Sequence changes in a nanobody modelled against HPr

The target was the phosphocarrier protein HPr from Bacteroidota.

Target sequence: MISKDYVIYSAAGIHARPATALIKLAKTYQSVISLKKGDKTVRLNSMLNILAMATQAGDTLTVLVEGPDETEAAAAIDTFFTEQLKNL

Starting binder (numbered sequentially, not by an antibody scheme): QVQLQESGGGLVQAGGSLRLSCAASGNTDDIFAIGWYRQAPGKERELVASIINDGGTAYADSVKGRFTISRDNAKNTVYLQMNSLKPEDTAVYYCAARPLIVSTSTSRPREDESYWGQGTQVTVSS

This is the structural model for those sequences.
């Protein structure tokens, strides 16, 4: 399992467009991918799960990746949060 | 501390089935994932199957459709049902439990701290 924290800078948090892109990215991997904020953990497989996190600017999200391709999946997620989210 | 006890390994003919068990004891409240790994002689240890606390599962391509991971929360036990066994499945099988560790760092990935069982031998004869 690989875990990494990300601070959300977007005032809108993770809204529908980046959430859709993130789910689509996650589906290309065999690993199960979860998001955690505080005590709440949800699977990265549903728009409702991501929107229910109710992320805001300044929130820290933990990404959890568990599976045979977790290294590749975690690297792709890292690129999404650190580079692609700024462009979306 | 978490202790893991594997059982159910042994010798089986090709095409046969085995069920491995991983019983967890101790402070299990913070365990996020339990996985089965295997290591054949001269090979690196590989993840075979994993189950997370919400019931989500992941499988190596080499075992998809043949192996099923499941959990009995009342017994704190994770099972690996291995069907249609092949000689290539011969290995020592290890159970590993992964705690959910909260990180305060935003600049680096965290490596897991894991608890490991002692392993159980699975041998598939042709």
């Amino acid at each position: 399992m690989i875990s990494k924290d990300y601070v959300i800078y977007s005032a809108a948090g993770i809204h529908a467009r980046p959430a859709t892109a993130l789910i689509k990215l996650a589906k290309t991997y065999q690993s199960v991918i979860s998001l955690k904020k505080g005590d709440k953990t949800v699977r990265l497989n549903s728009m409702l799960n991501i929107l229910a996190m109710a992320t805001q600017a300044g929130d820290t999200l933990t990404v959890l990746v568990e599976g045979p391709d977790e290294t590749e999946a975690a690297a792709a997620i890292d690129t999404f949060f650190t580079e692609q989210l700024k462009n979306l | 501390q978490v202790q893991l006890q594997e059982s159910g390994g042994g010798l089986v003919q090709a095409g046969g089935s085995l069920r491995l068990s991983c019983a967890a004891s101790g402070n299990t409240d913070d365990i996020f994932a339990i996985g089965w790994y295997r290591q054949a002689p001269g090979k690196e240890r590989e993840l075979v199957a994993s189950i997370i606390n919400d019931g989500g599962t992941a499988y190596a391509d080499s075992v998809k459709g043949r192996f099923t991971i499941s959990r009995d929360n009342a017994k704190n036990t994770v099972y690996l049902q291995m069907n249609s066994l092949k000689p290539e499945d011969t290995a020592v099988y290890y159970c590993a439990a992964r705690p959910l560790i909260v990180s305060t760092s935003t600049s680096r990935p965290r490596e897991d701290e894991s608890y490991w069982g002692q392993g159980t031998q699975v041998t598939v004869s042709s």

All structures were computed models, and all binding outcomes were predictions from them rather than measurements.

1. Swapping T57R/Y59G/S103P into the binder was predicted to leave it far weaker than the template (the best design so far, initially the starting one). Thr57 and Tyr59 in CDR2 had only grazed target Val32, Gln30 and Pro68, and Ser103 in CDR3 had grazed target Asp5. The mutant could not be placed reliably. Glycine and proline can disturb backbone shape, but no single change could be blamed.

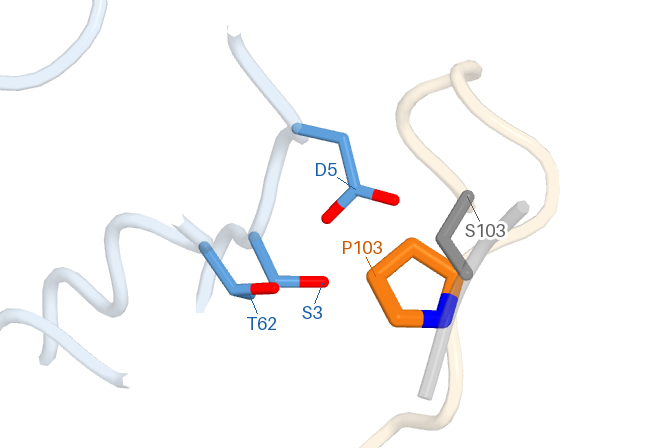
Close-up of S103P with target Ser3, Asp5 and Thr62 (old side chain gray, new one orange, target residues blue). Dashes in these pictures mark polar contacts in a single prediction; the text goes by what most predictions agree on, which may be fewer bonds.

2. A58I/T106Q was a large predicted loss for binding. Ala58 in CDR2 had lain lightly against target residues 30–32 and 66–68, while Thr106 in CDR3 had rested on target Val7. No dependable complex emerged. Either larger side chain may have crowded the interface.

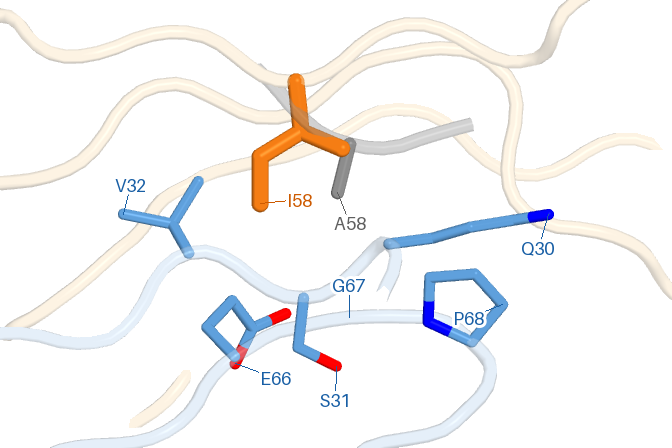
Close-up of A58I with target Gln30, Ser31, Val32, Glu66, Gly67 and Pro68.

3. I52Y rendered the binder far less sticky toward the target in the model. Ile52 in CDR2 had fitted against target Val32 and Glu66, on neighbouring strands. With tyrosine the binding position became uncertain, suggesting that this spot suited a compact aliphatic group better than a long aromatic one.

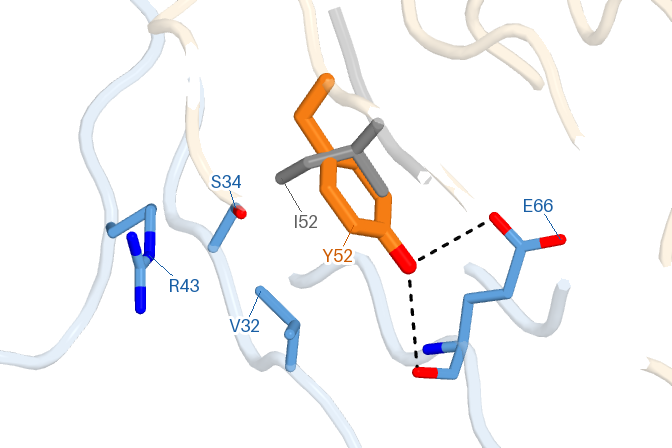
Close-up of I52Y with target Val32, Ser34, Arg43 and Glu66.

4. After S50E, the binder was predicted to hold the target far more loosely than the template did. Ser50 in CDR2 had sat against target Glu66 and hydrogen-bonded to it. The mutant had no reliable placement. Glutamate probably brought both excess bulk and a repelling charge to that acidic partner.

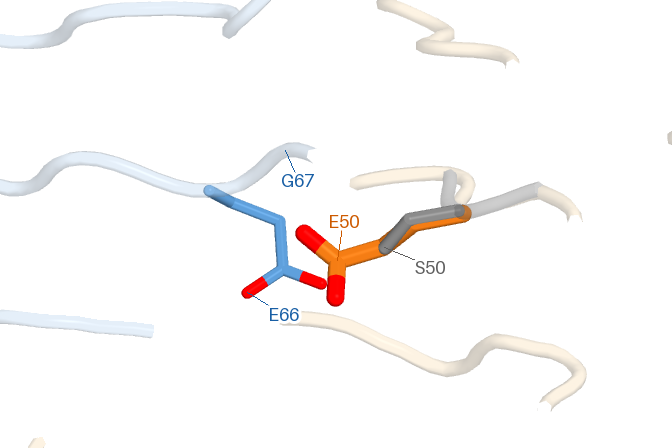
Close-up of S50E, laid onto the earlier design's pose, with target Glu66 and Gly67.

5. With V102A/P109L in place, the binder appeared in the model to outbind the template, and this mutant replaced it. Both changes lay in CDR3. Val102 had brushed target Lys36, whereas alanine made no lasting contact. Leu109 lay against target Lys4, as proline had. Leucine may have fitted the nonpolar part of that lysine better, but the contacts did not explain the gain or apportion it.

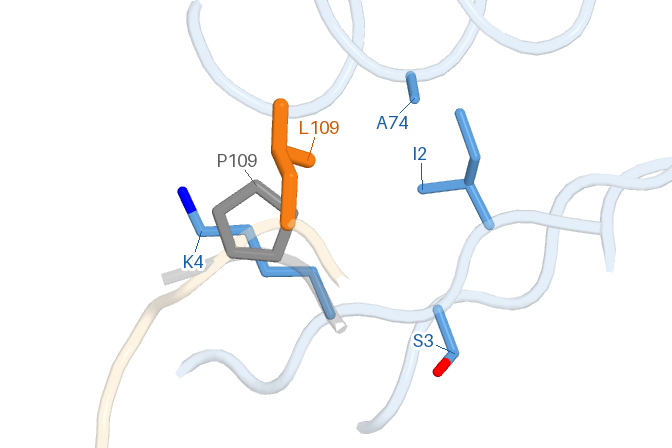
Close-up of P109L with target Ile2, Ser3, Lys4 and Ala74.

6. Swapping in D30S was expected to leave the binder about as strong as the template, which was kept. Neither residue at this CDR1 position touched the target consistently, so the lost charge apparently mattered little.

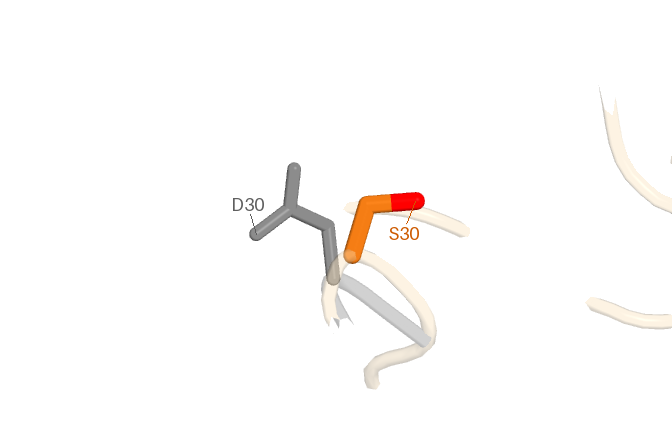
Close-up of D30S, with no target residue near enough to be drawn.

7. A33L/A58H/P99W was a large computed loss for binding. Ala33 in CDR1 had pressed against target Glu66, Ala58 had skimmed that residue and its surroundings, and Pro99 in CDR3 had grazed target Met1. The mutant yielded no trustworthy complex. Every change added bulk, and crowding again seemed plausible, although Ala58 was never varied alone.

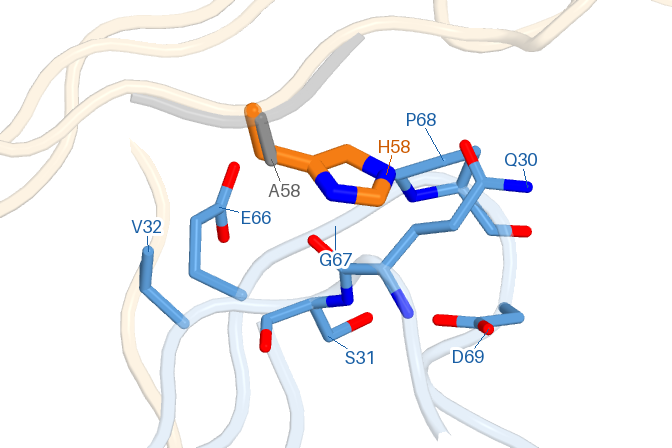
Close-up of A58H, laid onto the earlier design's pose, with target Gln30, Ser31, Val32, Glu66, Gly67, Pro68 and Asp69.

8. E111R rendered the binder stickier in the prediction and was carried forward. Glu111 in CDR3 had made only glancing contact with target Met1. Arginine lay along target Ile2, formed a salt bridge with Glu70 and hydrogen-bonded to Thr71. Its reach and positive charge probably suited this acidic edge. Binder Thr106 also gained contact with target Asp5, and binder Leu109 with target Asp78.

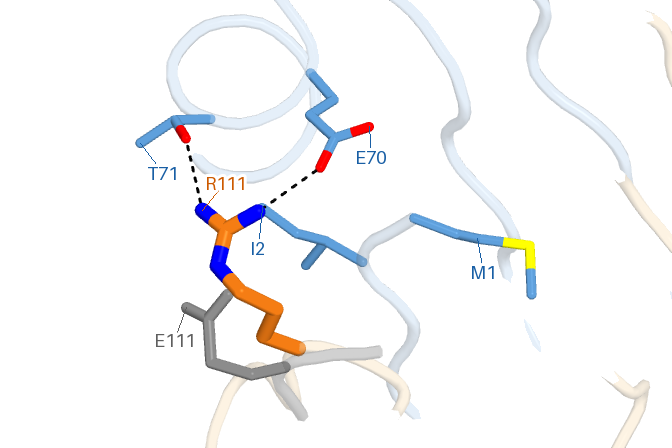
Close-up of E111R with target Met1, Ile2, Glu70 and Thr71.

9. After S103K, the modelled binder held on about as tightly as the template, and the change was not adopted. Like serine, the CDR3 lysine only skimmed target Asp5, forming no salt bridge despite its opposite charge. Added contact between binder Arg98 and target Glu66 brought no evident benefit.

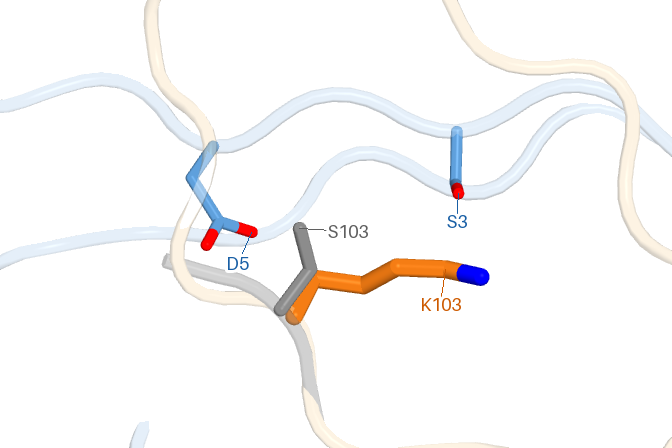
Close-up of S103K with target Ser3 and Asp5.

10. With F32I/L100Q/R111L in place, the binder was predicted to underperform the template by a wide margin. Phe32 in CDR1 had covered target Met1 and Leu64, and Leu100 in CDR3 had leaned on target Lys36 and Leu64. No convincing complex was obtained. The changes reduced hydrophobic cover around Leu64 and removed the charge that Arg111 had offered target Glu70, and either could have contributed.

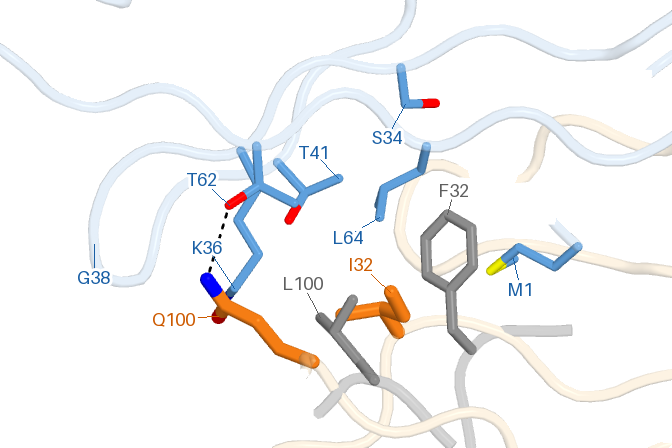
Close-up of F32I/L100Q with target Met1, Ser34, Lys36, Gly38, Thr41, Thr62 and Leu64.

11. Swapping in D112I was predicted to make a stronger binder, which became the template. Isoleucine at this CDR3 position kept aspartate's contact and backbone hydrogen bond with target Met1, and traded a hydrogen bond to target Ser3 for close packing. Removing a negative charge, which in the starting design lay near target Glu66, may have helped. Elsewhere, the backbone of binder Ala102 bonded to target Lys36 and binder Thr104 engaged target Ser3, while binder Leu100 left target Leu64.

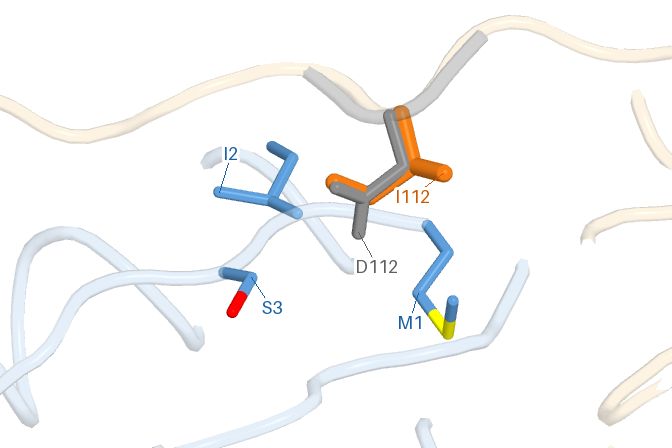
Close-up of D112I with target Met1, Ile2 and Ser3.

12. D54Q/L109V was a large predicted loss for binding. Asp54 in CDR2 had formed a salt bridge with target Arg43. Leu109 had by then spanned target Ile2 and Lys4 on the first strand and Ala74 and Asp78 on a helix. The mutant's position was unresolved. Neutral glutamine could not keep the ion pair and valine had less reach, but their effects were not separated.

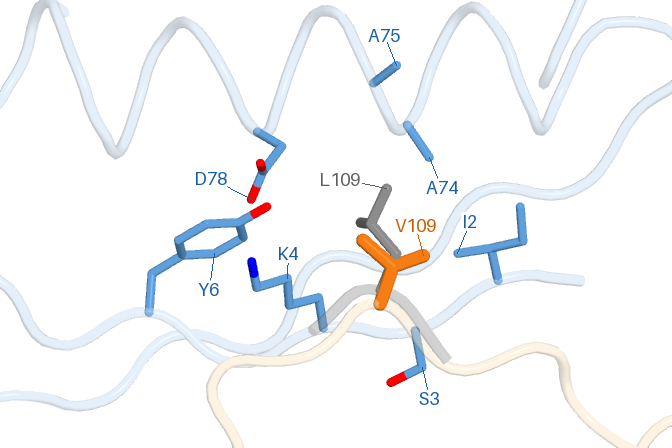
Close-up of L109V with target Ile2, Ser3, Lys4, Tyr6, Ala74, Ala75 and Asp78.

13. L109T rendered the binder less sticky in the model and was discarded. Threonine merely brushed target Ile2, Ser3 and Lys4 and no longer reached the helix, suggesting that the site preferred a longer nonpolar side chain. Binder Ala102 and Thr104 lost their bonds to target Lys36 and Ser3. New links from binder Ser107 to target Lys4 and binder Arg110 to target Asp5 did not compensate.

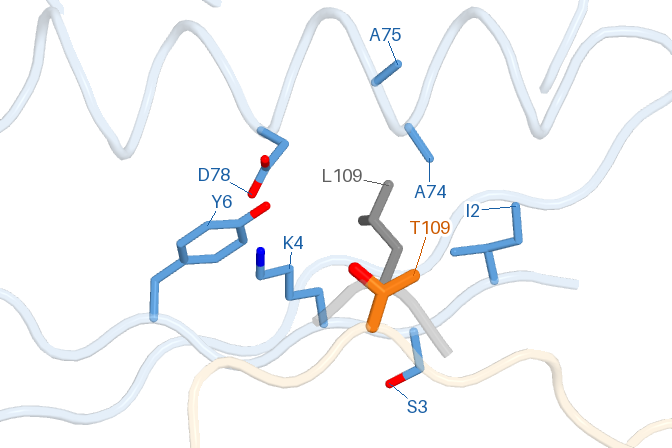
Close-up of L109T with target Ile2, Ser3, Lys4, Tyr6, Ala74, Ala75 and Asp78.

14. After R98W/T106A, the binder was expected to hold on far more loosely than the template. In CDR3, Arg98 had lain against target Met1 and paired with target Glu66, while Thr106 had contacted target Asp5. The mutant could not be positioned with confidence. A rigid, uncharged ring may have fitted poorly beside Glu66, though trimming Thr106 could also have mattered.

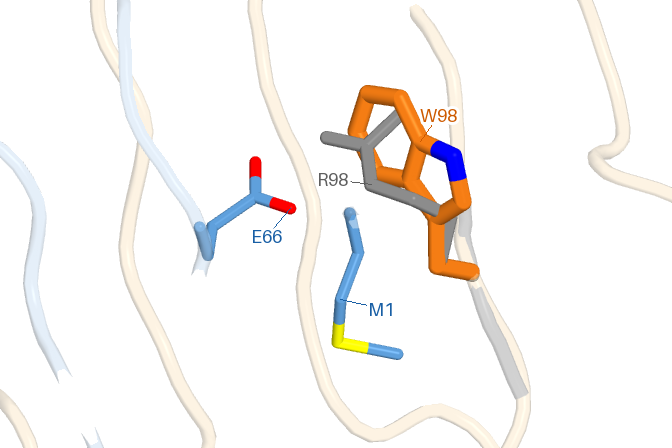
Close-up of R98W, laid onto the earlier design's pose, with target Met1 and Glu66.

15. With F32N/S50K in place, the binder appeared in the model to fall far short of the template. The changes removed the aromatic ring over target Met1 and Leu64 and the hydroxyl bonded to target Glu66, and no reliable complex remained. Lysine complemented Glu66 in charge but may have been too long; asparagine was a poor chemical match for the nonpolar patch.

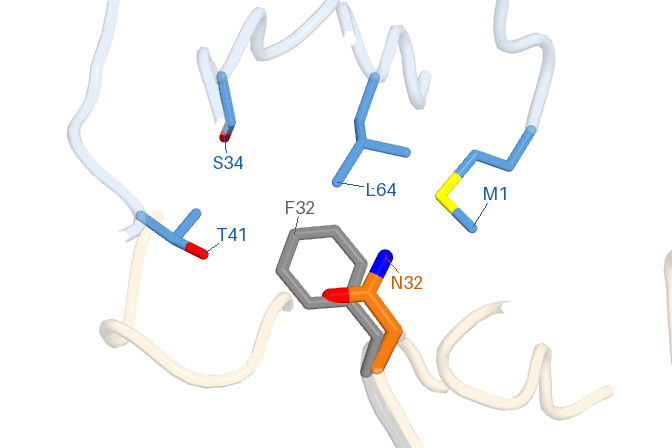
Close-up of F32N, laid onto the earlier design's pose, with target Met1, Ser34, Thr41 and Leu64.

16. Swapping in S50H was predicted to leave a far weaker binder. Histidine can form hydrogen bonds, yet replacing the serine beside target Glu66 left the binding position uncertain. Acidic, basic and aromatic replacements had now all fared badly (lysine only alongside another change), pointing to size as the likely constraint.

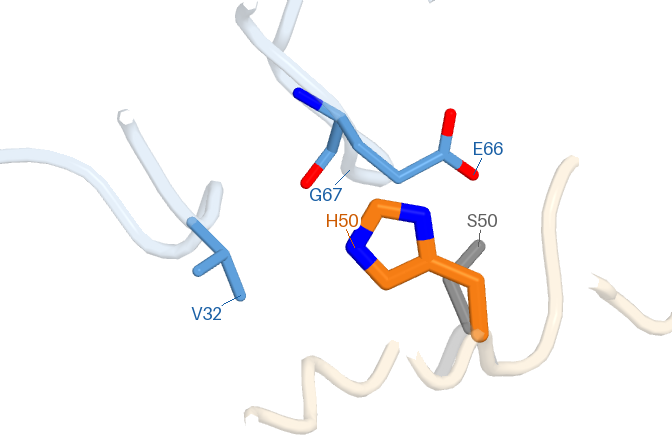
Close-up of S50H, laid onto the earlier design's pose, with target Val32, Glu66 and Gly67.

17. T57A was binding-neutral in the prediction, and the template was retained. Threonine and alanine both just touched target Val32, so the hydroxyl and branching at this CDR2 position seemed dispensable.

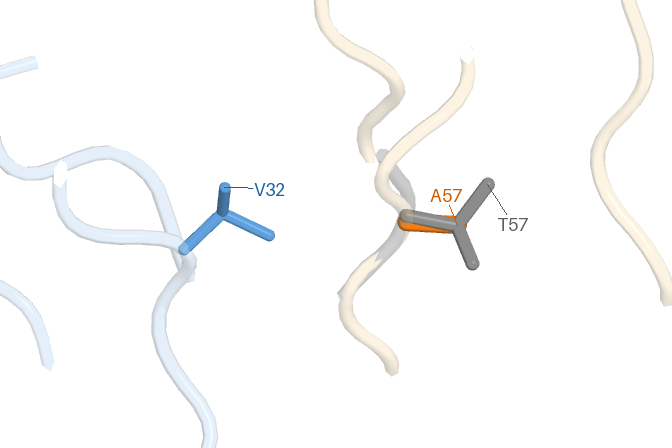
Close-up of T57A with target Val32.

18. S103P/R111D/I112D rendered the modelled binder far less sticky. Pro103 still grazed target Asp5, but neither aspartate kept a steady contact, forfeiting those of Arg111 with target Ile2, Glu70 and Thr71 and of Ile112 with target Met1 and Ser3. Binder Ala102 and Thr104 lost their bonds to target Lys36 and Ser3, while binder Thr106 and Ser107 gained bonds to target Lys4 and Ser3. Repulsion from the target's glutamates was plausible, although proline may also have reshaped CDR3.

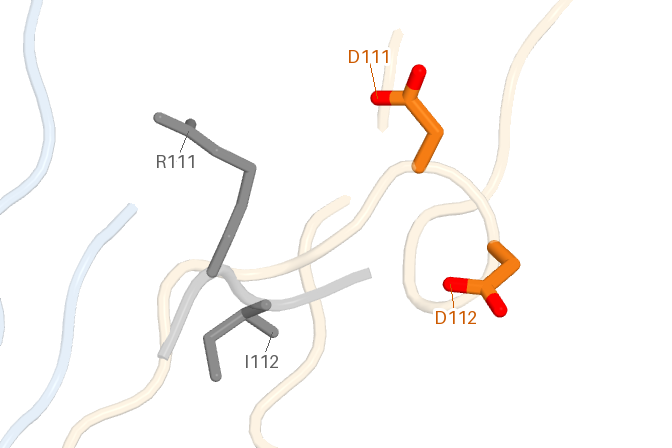
Close-up of R111D/I112D, with the old binder laid onto the new pose and no target residue near enough to be drawn.

19. After T104Y/S107T/S114A, the binder was predicted to hold on more tightly than the template, and these CDR3 changes were kept. Thr104 had hydrogen-bonded to target Ser3 and Asp5. Tyrosine gave up those bonds and lay across target Ser3, Asp5, Thr62 and Leu64. Position 107 still only grazed target Lys4, and position 114 stayed clear. Binder Phe32 gained contact with target Thr41, while the Arg98 salt bridge to target Glu66 and the Ala102 bond to target Lys36 were lost. Broader cover of the sheet was the likeliest benefit, though tyrosine was not tested alone.

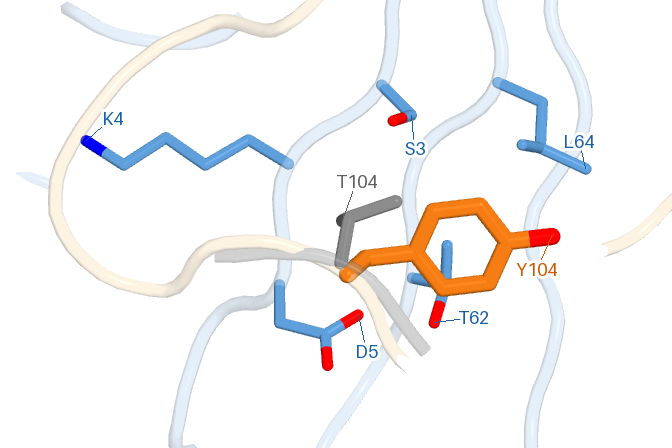
Close-up of T104Y with target Ser3, Lys4, Asp5, Thr62 and Leu64.

The best design carried V102A/T104Y/S107T/P109L/E111R/D112I/S114A, all in CDR3. It was predicted to bind far better than the starting design, through a confidently modelled interface.

Final binder: QVQLQESGGGLVQAGGSLRLSCAASGNTDDIFAIGWYRQAPGKERELVASIINDGGTAYADSVKGRFTISRDNAKNTVYLQMNSLKPEDTAVYYCAARPLIASYSTTRLRRIEAYWGQGTQVTVSS

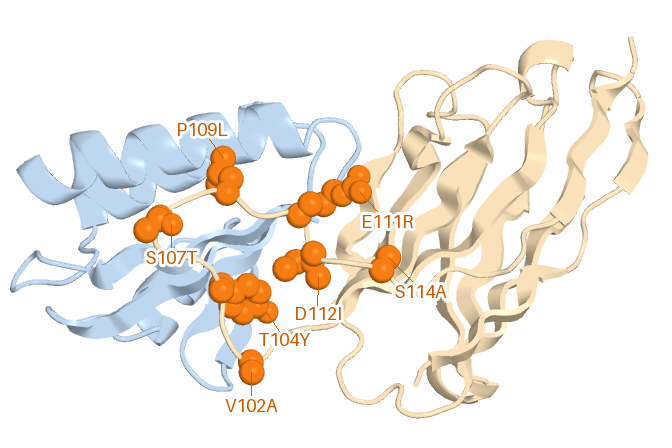
The whole final complex, with the target pale blue, the binder pale orange and side chains differing from the start as orange spheres.

Overall, the predictions favored nonpolar cover of the target's sheet and N-terminus: an aromatic Phe32 over target Met1, Thr41 and Leu64, probably Tyr104 beside it, a long aliphatic Leu109 between the first strand and the helix, and Ile112 against target Met1 and Ser3. Binder Ser105, Arg110 and Ile112 paired through the backbone with target Asp5, Ser3 and Met1. Arginine was preferred to glutamate at binder position 111, although it was not among the final model's main contacts.

Around target Glu66, the models favored the binder's small Ala33 and Ser50 and compact Ile52. Binder Asp54 supplied a counter-charge to target Arg43, while Arg98 and Leu100 rested on target Met1 and Lys36. In the framework, Leu47 met target Gly67 and Pro68, and Lys64 bonded to target Gln30. The predictions argued against bulk at binder positions 50 and 52, a short polar residue at 109 and acids at 111 and 112, and less directly against enlarging Ala58 or replacing Phe32.